Interviewer: The target is an OmpR/PhoB-type domain-containing protein from Chloroflexota.

Its sequence: MMNEKIAKSPLSLRRSKVFTTSDGEVVIDLKRYRVTVRGEIVRLTPMEFRLLSALVRRAGQVVPHKTLLTEVWGPEYVDKTHYLKLYIRYLRRKIEKDPSKPRYILTKWGVGYYFKP

The starting minibinder: PEELAAFLEEQGPVSFEDLLFDYAGNSLDEIEAEIEDAVEFARRKGDEWDLALFELNLETFRAGRAEYEAQQ

Computed backbone of the complex, before any changes:
Amino acid sequence: MMNEKIAKSPLSLRRSKVFTTSDGEVVIDLKRYRVTVRGEIVRLTPMEFRLLSALVRRAGQVVPHKTLLTEVWGPEYVDKTHYLKLYIRYLRRKIEKDPSKPRYILTKWGVGYYFKP
Amino acid sequence: PEELAAFLEEQGPVSFEDLLFDYAGNSLDEIEAEIEDAVEFARRKGDEWDLALFELNLETFRAGRAEYEAQQ
């Protein structure tokens, strides 16, 4: 009988401080709070960057509205969806080539948002 | 105050049509109430910059709604 423990090496933690989208167009430096889009530095407010970071750390996974609100603004904001909807729109204006047809910051209607790598 | 005005001009309001899109599935009454709630909450918390944005969005939504309803 094989008795195995799945041990994670320190290197398998996979904590990247710089995230680059698969098309290479968006580069997010979490350590330096810097976003480059198609070769140009894009200025985000602290709140915009915090929201983007929450999505990017979970790239490919839908993050529920309440999780984003609580993590980004705090527990008092858990049902303040207008804050979230507006800041998603502001991020899209700055990151998406066409904010009405987003490629990176996507909606799962009724659930939340996700970042597509 | 001048920095806030410049911020509001750069960000701009979210249009009536974009608010309808962002709140797809909600009635006009529900959308207006949600923005009103956000305004009151921002005022209570002292979120000055968000308050200014939300008030601008509420004003924009109300104007667009009035125009829409006048055409019914």

Designer: Every structure and binding effect we discuss is a computed prediction, not a measurement.

Interviewer: The first round gives the binder glutamate in place of Pro13, threonine in place of Asp22 and leucine in place of Phe41. What do the originals touch?

Designer: Pro13, in a loop, grazes the target's Arg93. Asp22, in helix 2, makes a salt bridge to target Arg89 and a backbone hydrogen bond with Lys85. Phe41, in helix 3, rests against target Glu76, Tyr77, Lys80 and Tyr83. Predicted affinity is far lower, with no reliable pose. Losing a charge pair and an aromatic ring could both matter.

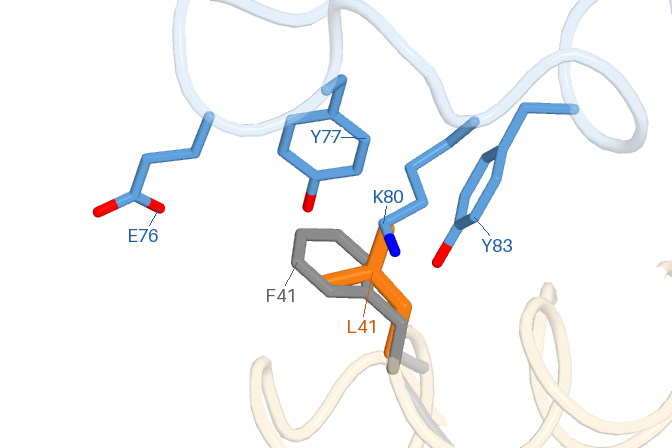
Leucine in place of Phe41, overlaid on the earlier pose by target Glu76, Tyr77, Lys80 and Tyr83, with the old side chain gray, the new orange and target residues blue. The close-ups each come from a single predicted structure, whose polar contacts are dashed; the description keeps to bonds found in a majority of the models.

Interviewer: Back on the starting binder, what about asparagine in place of Phe21, lysine in place of Ala38 and glutamine in place of Leu53?

Designer: Phe21 brushes target Arg89 and Trp109, Ala38 sits against target His82, and Leu53, in helix 4, meets target Tyr90. This variant is predicted to bind much worse, and its placement is uncertain. Three nonpolar side chains turn polar together, so none can be singled out.

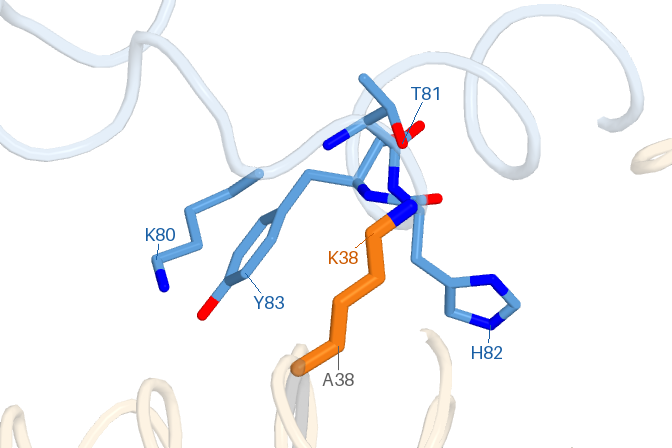
Lysine in place of Ala38, overlaid on the earlier pose near target His82.

Interviewer: And phenylalanine in place of Gln11, with leucine in place of both Phe41 and Phe54?

Designer: Gln11, in helix 1, has a backbone hydrogen bond with target Arg93. Phe41 covers the target's Tyr77 patch, and Phe54 lies against target His82, Tyr83 and Leu86. We expect a far weaker binder, with no dependable pose. Perhaps the leucines cannot fill the space of the two rings flanking target Tyr83.

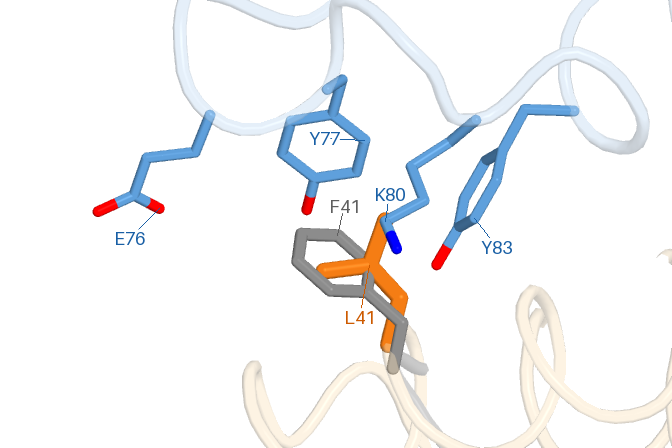
Leucine in place of Phe41, overlaid on the earlier pose near target Tyr77 and Tyr83.

Interviewer: Next come aspartate in place of Gln11, asparagine in place of Ala38 and leucine in place of Phe54.

Designer: Gln11 bonds with target Arg93, while Ala38 and Phe54 both meet target His82. The combination is expected to reduce affinity sharply. No clear pose emerges, but altering two neighbors of that histidine may spoil the fit around it.

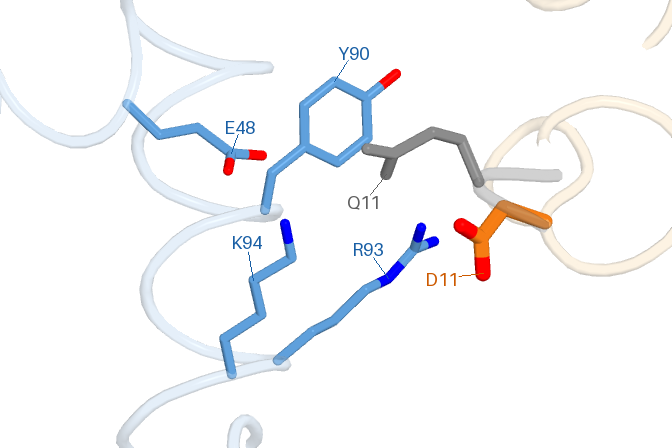
Aspartate in place of Gln11, overlaid on the earlier pose near target Tyr90 and Arg93.

Interviewer: What does glutamate in place of Gly12 do alone?

Designer: Gly12 is in the binder's first loop, just within reach of target Arg93. Predicted affinity is lower, and the pose is unresolved. Its slight contact doesn't explain that. Glycine allows backbone angles that other residues resist, and this loop may need them.

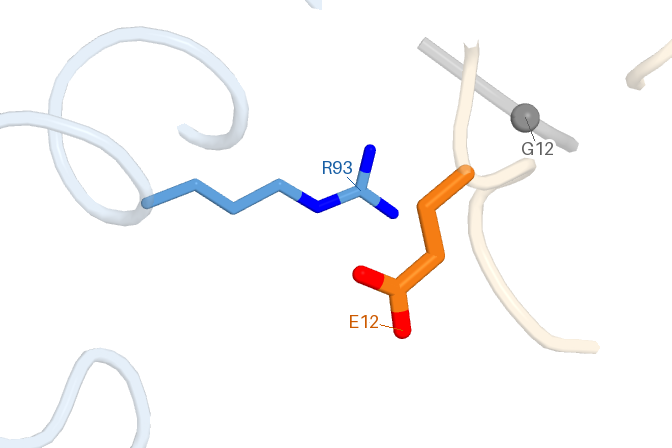
Glutamate in place of Gly12, overlaid on the earlier pose beside target Arg93.

Interviewer: How about alanine in place of Gln11, tyrosine in place of Asp18 and arginine in place of Phe54?

Designer: Gln11 bonds with target Arg93, Asp18 in helix 2 forms a salt bridge with target Arg89, and Phe54 contacts target His82, Tyr83 and Leu86. The binder is predicted to bind far worse, without a trustworthy pose. Removing an acid and adding a base probably suits this positively charged surface poorly.

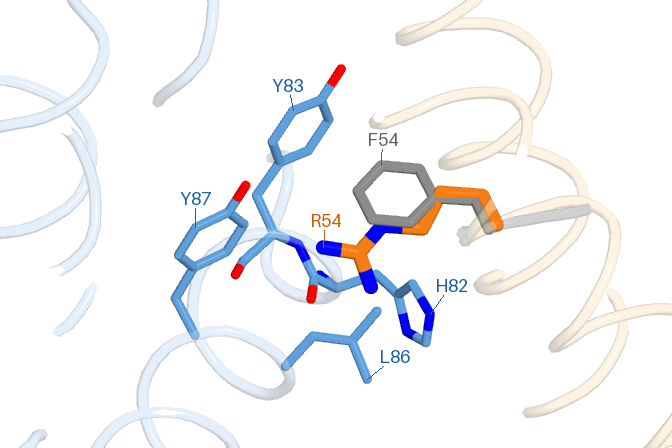
Arginine in place of Phe54, overlaid on the earlier pose near target His82, Tyr83 and Leu86.

Interviewer: Then phenylalanine in place of Val14, valine in place of Ala42 and asparagine in place of Asp50?

Designer: Val14, in the first loop, nestles against target Leu86 and Arg89. Ala42 skims target Tyr83. Asp50, in helix 4, lies against target Tyr83 and Tyr87, hydrogen bonding to the latter. Predicted affinity is much lower, with no settled pose. Crowding or the lost charge could be responsible.

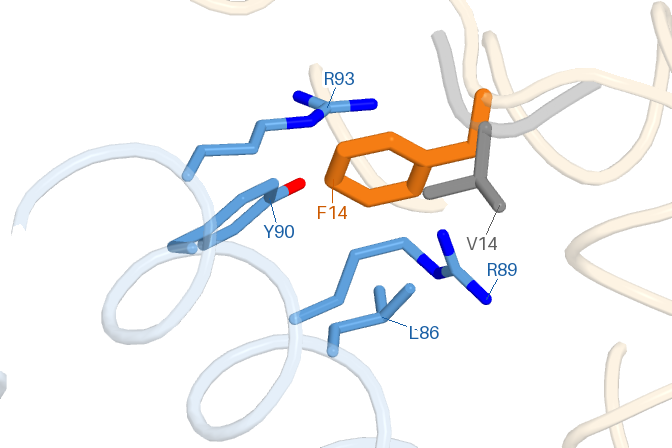
Phenylalanine in place of Val14, overlaid on the earlier pose near target Leu86 and Arg89.

Interviewer: What about glutamate in place of Asp18?

Designer: Asp18 leans on target Arg89 and pairs with its charge. The mutation is expected to enhance affinity greatly, and this becomes the best design so far. Glu18 keeps those contacts and adds a salt bridge to target Arg93. Binder Gly12 gains a backbone hydrogen bond with Arg93, and binder Phe7 meets target Thr45 and Tyr90, though binder Leu53 leaves Tyr90. Engaging both arginines with one acid probably helps secure this region.

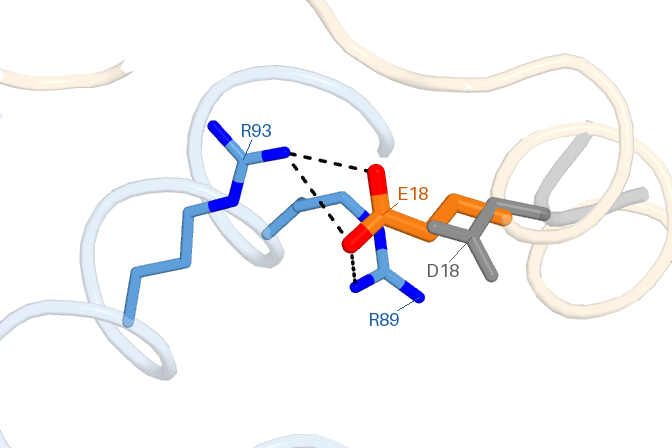
Glutamate in place of Asp18, with target Arg89 and Arg93.

Interviewer: With Glu18 carried forward, what does histidine in place of Asn57 do?

Designer: Asn57, in helix 4, touches target His82 and hydrogen bonds to it. The variant is expected to be a much weaker binder than the best design so far, and has no reliable pose. A bulkier ring may be unable to reproduce the small amide's bonding geometry.

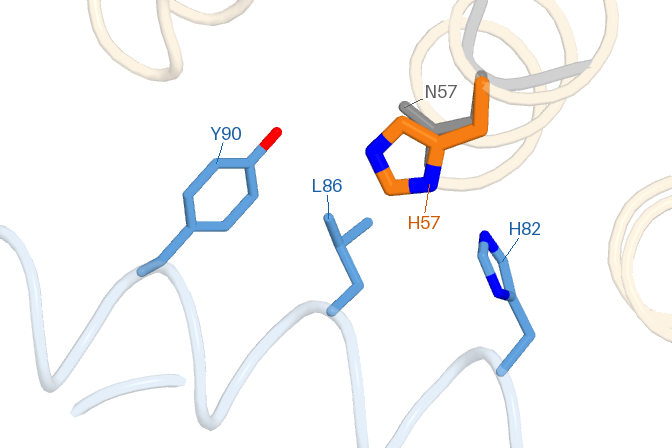
Histidine in place of Asn57, overlaid on the earlier pose near target His82.

Interviewer: And tyrosine in place of Asp50?

Designer: Asp50 sits against target Tyr83 and Tyr87, with a hydrogen bond to Tyr87. Predicted affinity is far lower, and the placement is doubtful. A compact acid can accept a bond from a tyrosine hydroxyl in a space where another ring probably doesn't fit.

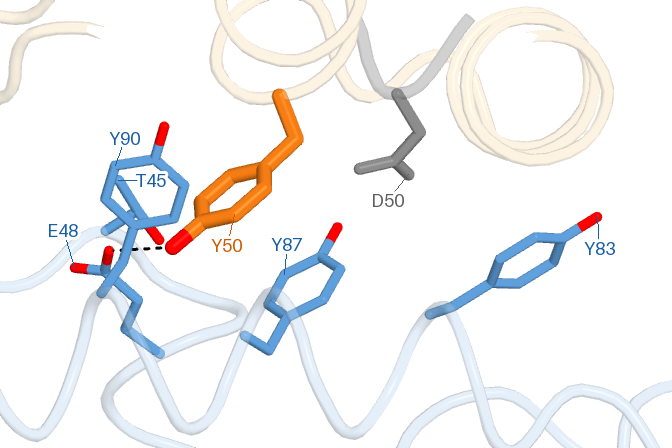
Tyrosine in place of Asp50, with target Tyr83, Tyr87 and Tyr90.

Interviewer: Suppose tyrosine in place of Asp50 comes with valine in place of Ala66 and asparagine in place of Gln71.

Designer: Asp50 bonds to target Tyr87, whereas Ala66 and Gln71, further along helix 4, have no lasting target contact. This is predicted to bind much worse, again without a clear pose. The distant mutations apparently cannot offset Tyr50.

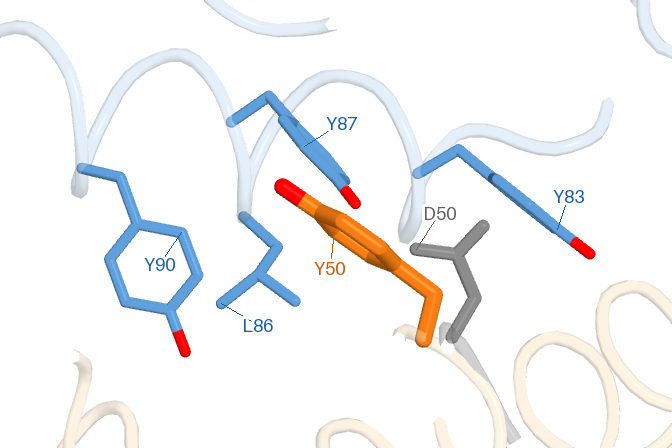
Tyrosine in place of Asp50, overlaid on the earlier pose near target Tyr83 and Tyr87.

Interviewer: What happens with leucine in place of Phe41 by itself?

Designer: Phe41 spans target Glu76, Tyr77, Lys80 and Tyr83. Leucine is expected to reduce affinity severely, leaving no dependable pose. Being hydrophobic seems insufficient here, as the tyrosines probably favor a broad, flat ring. This mutation could also account for the earlier losses that included it.

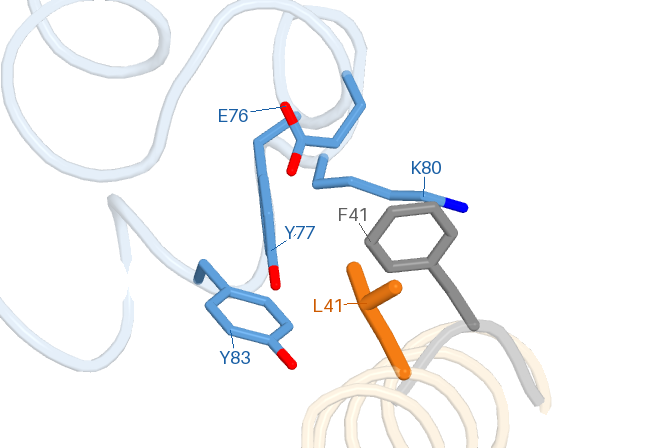
Leucine in place of Phe41, with target Glu76, Tyr77, Lys80 and Tyr83.

Interviewer: And proline in place of Phe41?

Designer: The phenylalanine covers that same patch from within helix 3. We expect a far weaker binder, whose pose is unresolved. Proline likewise lacks the aromatic surface, and may also bend the helix.

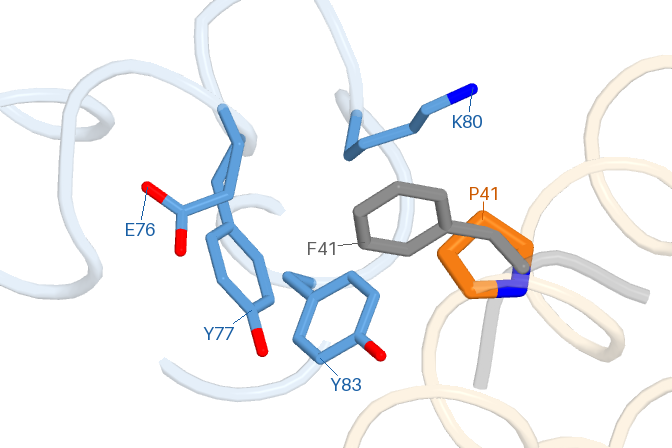
Proline in place of Phe41, overlaid on the earlier pose near target Tyr77 and Tyr83.

Interviewer: Next door, what about glutamate in place of Ala42?

Designer: Ala42 has only a glancing contact with target Tyr83. Predicted affinity is much lower, with no convincing pose. The contact alone doesn't explain it, though there may be little room for a larger side chain, especially a charged one.

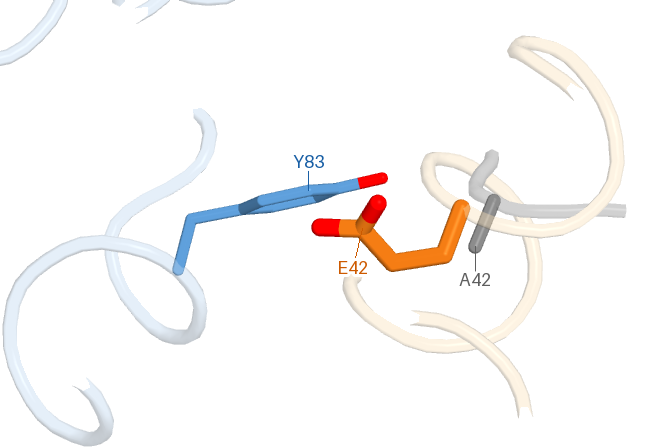
Glutamate in place of Ala42, overlaid on the earlier pose beside target Tyr83.

Interviewer: Now take aspartate in place of Glu18, tyrosine in place of Asp50 and valine in place of Ala66.

Designer: Glu18 bridges target Arg89 and Arg93, Asp50 bonds to target Tyr87, and Ala66 makes no stable target contact. The variant is predicted to bind far worse and cannot be placed reliably. Tyr50 is damaging alone, so this says little about position 18.

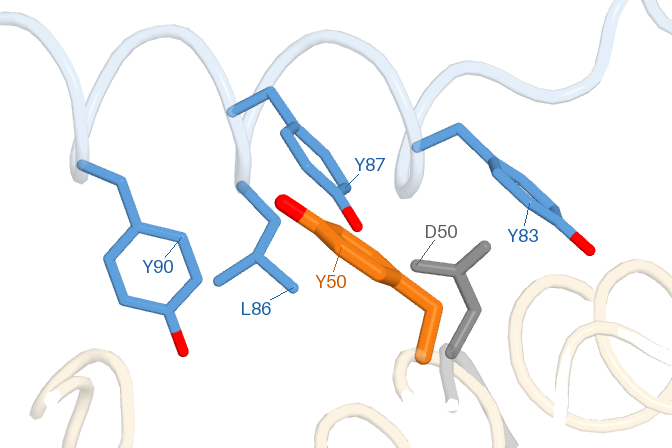
Tyrosine in place of Asp50, overlaid on the earlier pose near target Tyr83 and Tyr87.

Interviewer: What about threonine in place of Ser15, tyrosine in place of Asp50 and histidine in place of Asn57?

Designer: Ser15, in the first loop, has no persistent target contact. Asp50 and Asn57 hydrogen bond to target Tyr87 and His82, respectively. Predicted affinity is far lower. The binder shifts: Tyr50 bonds to target Glu48 and lies against Tyr87 and Tyr90, His57 bonds to target Tyr90, and Thr15 stays uninvolved. Binder Phe7 leaves Tyr90, and binder Gly12 and Pro13 lose their backbone bonds with target Arg93. The new contacts seem not to repay those losses.

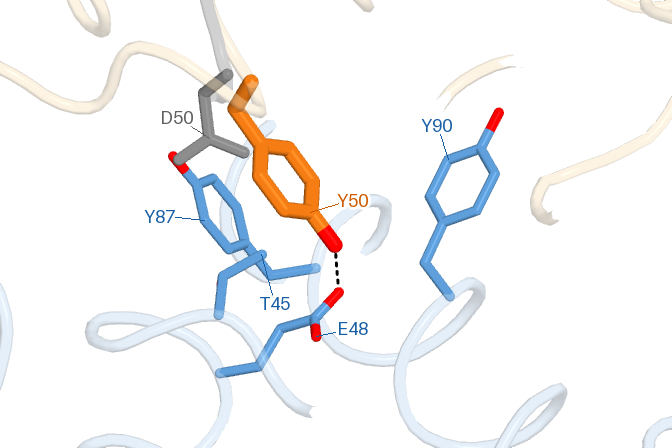
Tyrosine in place of Asp50, with the old binder overlaid on the new pose near target Glu48, Tyr87 and Tyr90.

Interviewer: And tyrosine in place of Asp50 and histidine in place of Asn57, with asparagine in place of Gln71?

Designer: Asp50 and Asn57 hold target Tyr87 and His82, while Gln71 has no regular partner on the target. This set is expected to reduce affinity greatly. Tyr50 and His57 make the same new contacts, Asn71 makes none, and the first loop again loses its backbone bonds with target Arg93. The repeated shift suggests that the shared pair of rings displaces the binder.

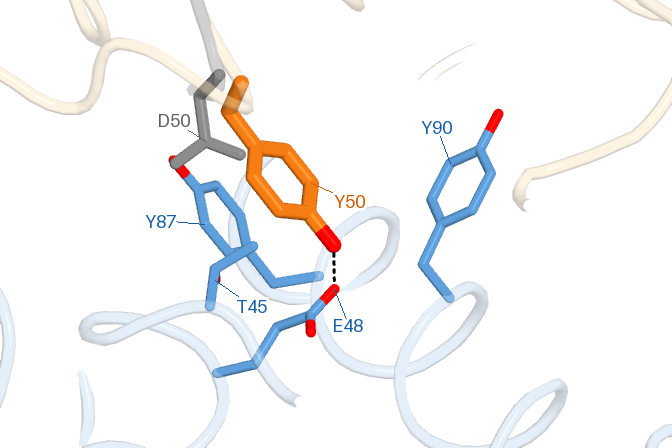
Tyrosine in place of Asp50, with the old binder overlaid on the new pose beside target Thr45, Glu48, Tyr87 and Tyr90.

Interviewer: What about threonine in place of Ser15, aspartate in place of Glu18 and leucine in place of Trp49?

Designer: Ser15 has no sustained target contact, Glu18 pairs with target Arg89 and Arg93, and Trp49, in helix 4, grazes target Tyr87. This is predicted to bind better than the best design so far, and replaces it. Asp18 keeps both salt bridges and adds a backbone hydrogen bond with Arg89. Binder Glu10 gains a salt bridge to target Lys94, while binder Phe7 leaves target Thr45.

Neither Thr15 nor Leu49 holds a steady target contact, so any help from them is probably indirect, and no single mutation can take the credit. In this setting, the shorter acid reaches both arginines too.

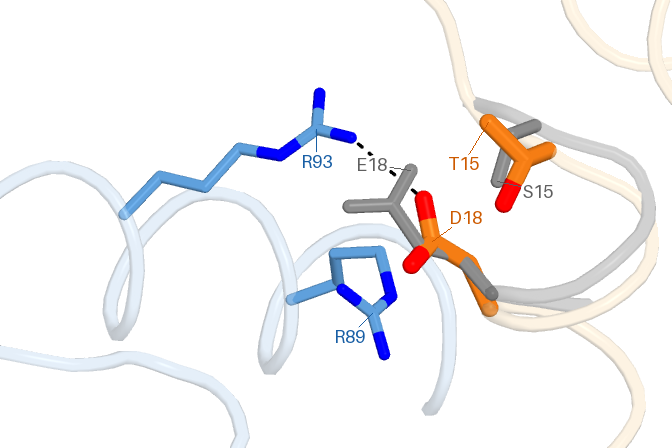
Aspartate in place of Glu18 and threonine in place of Ser15, with target Arg89 and Arg93.

Interviewer: Which design is best overall?

Designer: That one. With Asp18 restored, it differs from the start only by Thr15 and Leu49, yet its predicted affinity is far higher and its modelled interface is well defined.

Its sequence: PEELAAFLEEQGPVTFEDLLFDYAGNSLDEIEAEIEDAVEFARRKGDELDLALFELNLETFRAGRAEYEAQQ

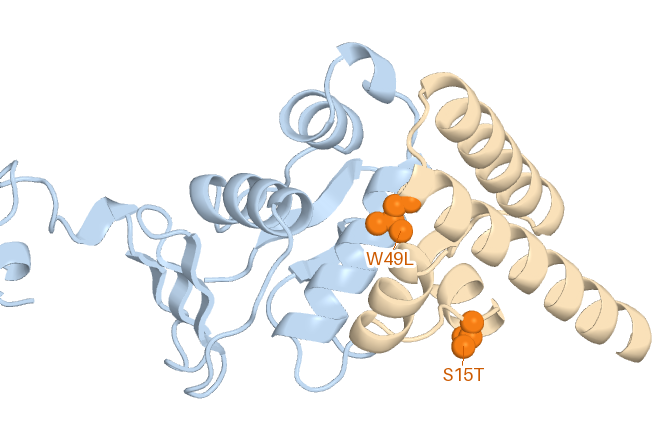
The final complex, with the target pale blue, the binder pale orange and side chains that differ from the start as orange spheres.

Interviewer: What does this target want from a binder?

Designer: The predictions favor acids facing its basic residues. Binder position 18 takes aspartate or glutamate, ideally engaging target Arg89 and Arg93 together. Binder Asp22, Glu10 and Asp37 also pair with target Arg89, Lys94 and Lys80, respectively, though their separate contributions are untested. The backbone of binder residues 11 to 13 holds target Arg93, with glycine preferred at 12.

They also favor an aromatic ring at binder position 41, against target Tyr77 and Tyr83, and compact hydrogen-bonding residues at 50 and 57: aspartate for target Tyr87 and asparagine for target His82. Binder Phe54 and Ala38 look worth keeping around that histidine, though they were only changed in combinations.

The predictions argue against leucine or proline at binder position 41, glutamate at 12 or 42, tyrosine at 50 and histidine at 57. A nearby positive charge doesn't guarantee that an acid will fit, and larger rings that make new contacts can still cost the binder its pose.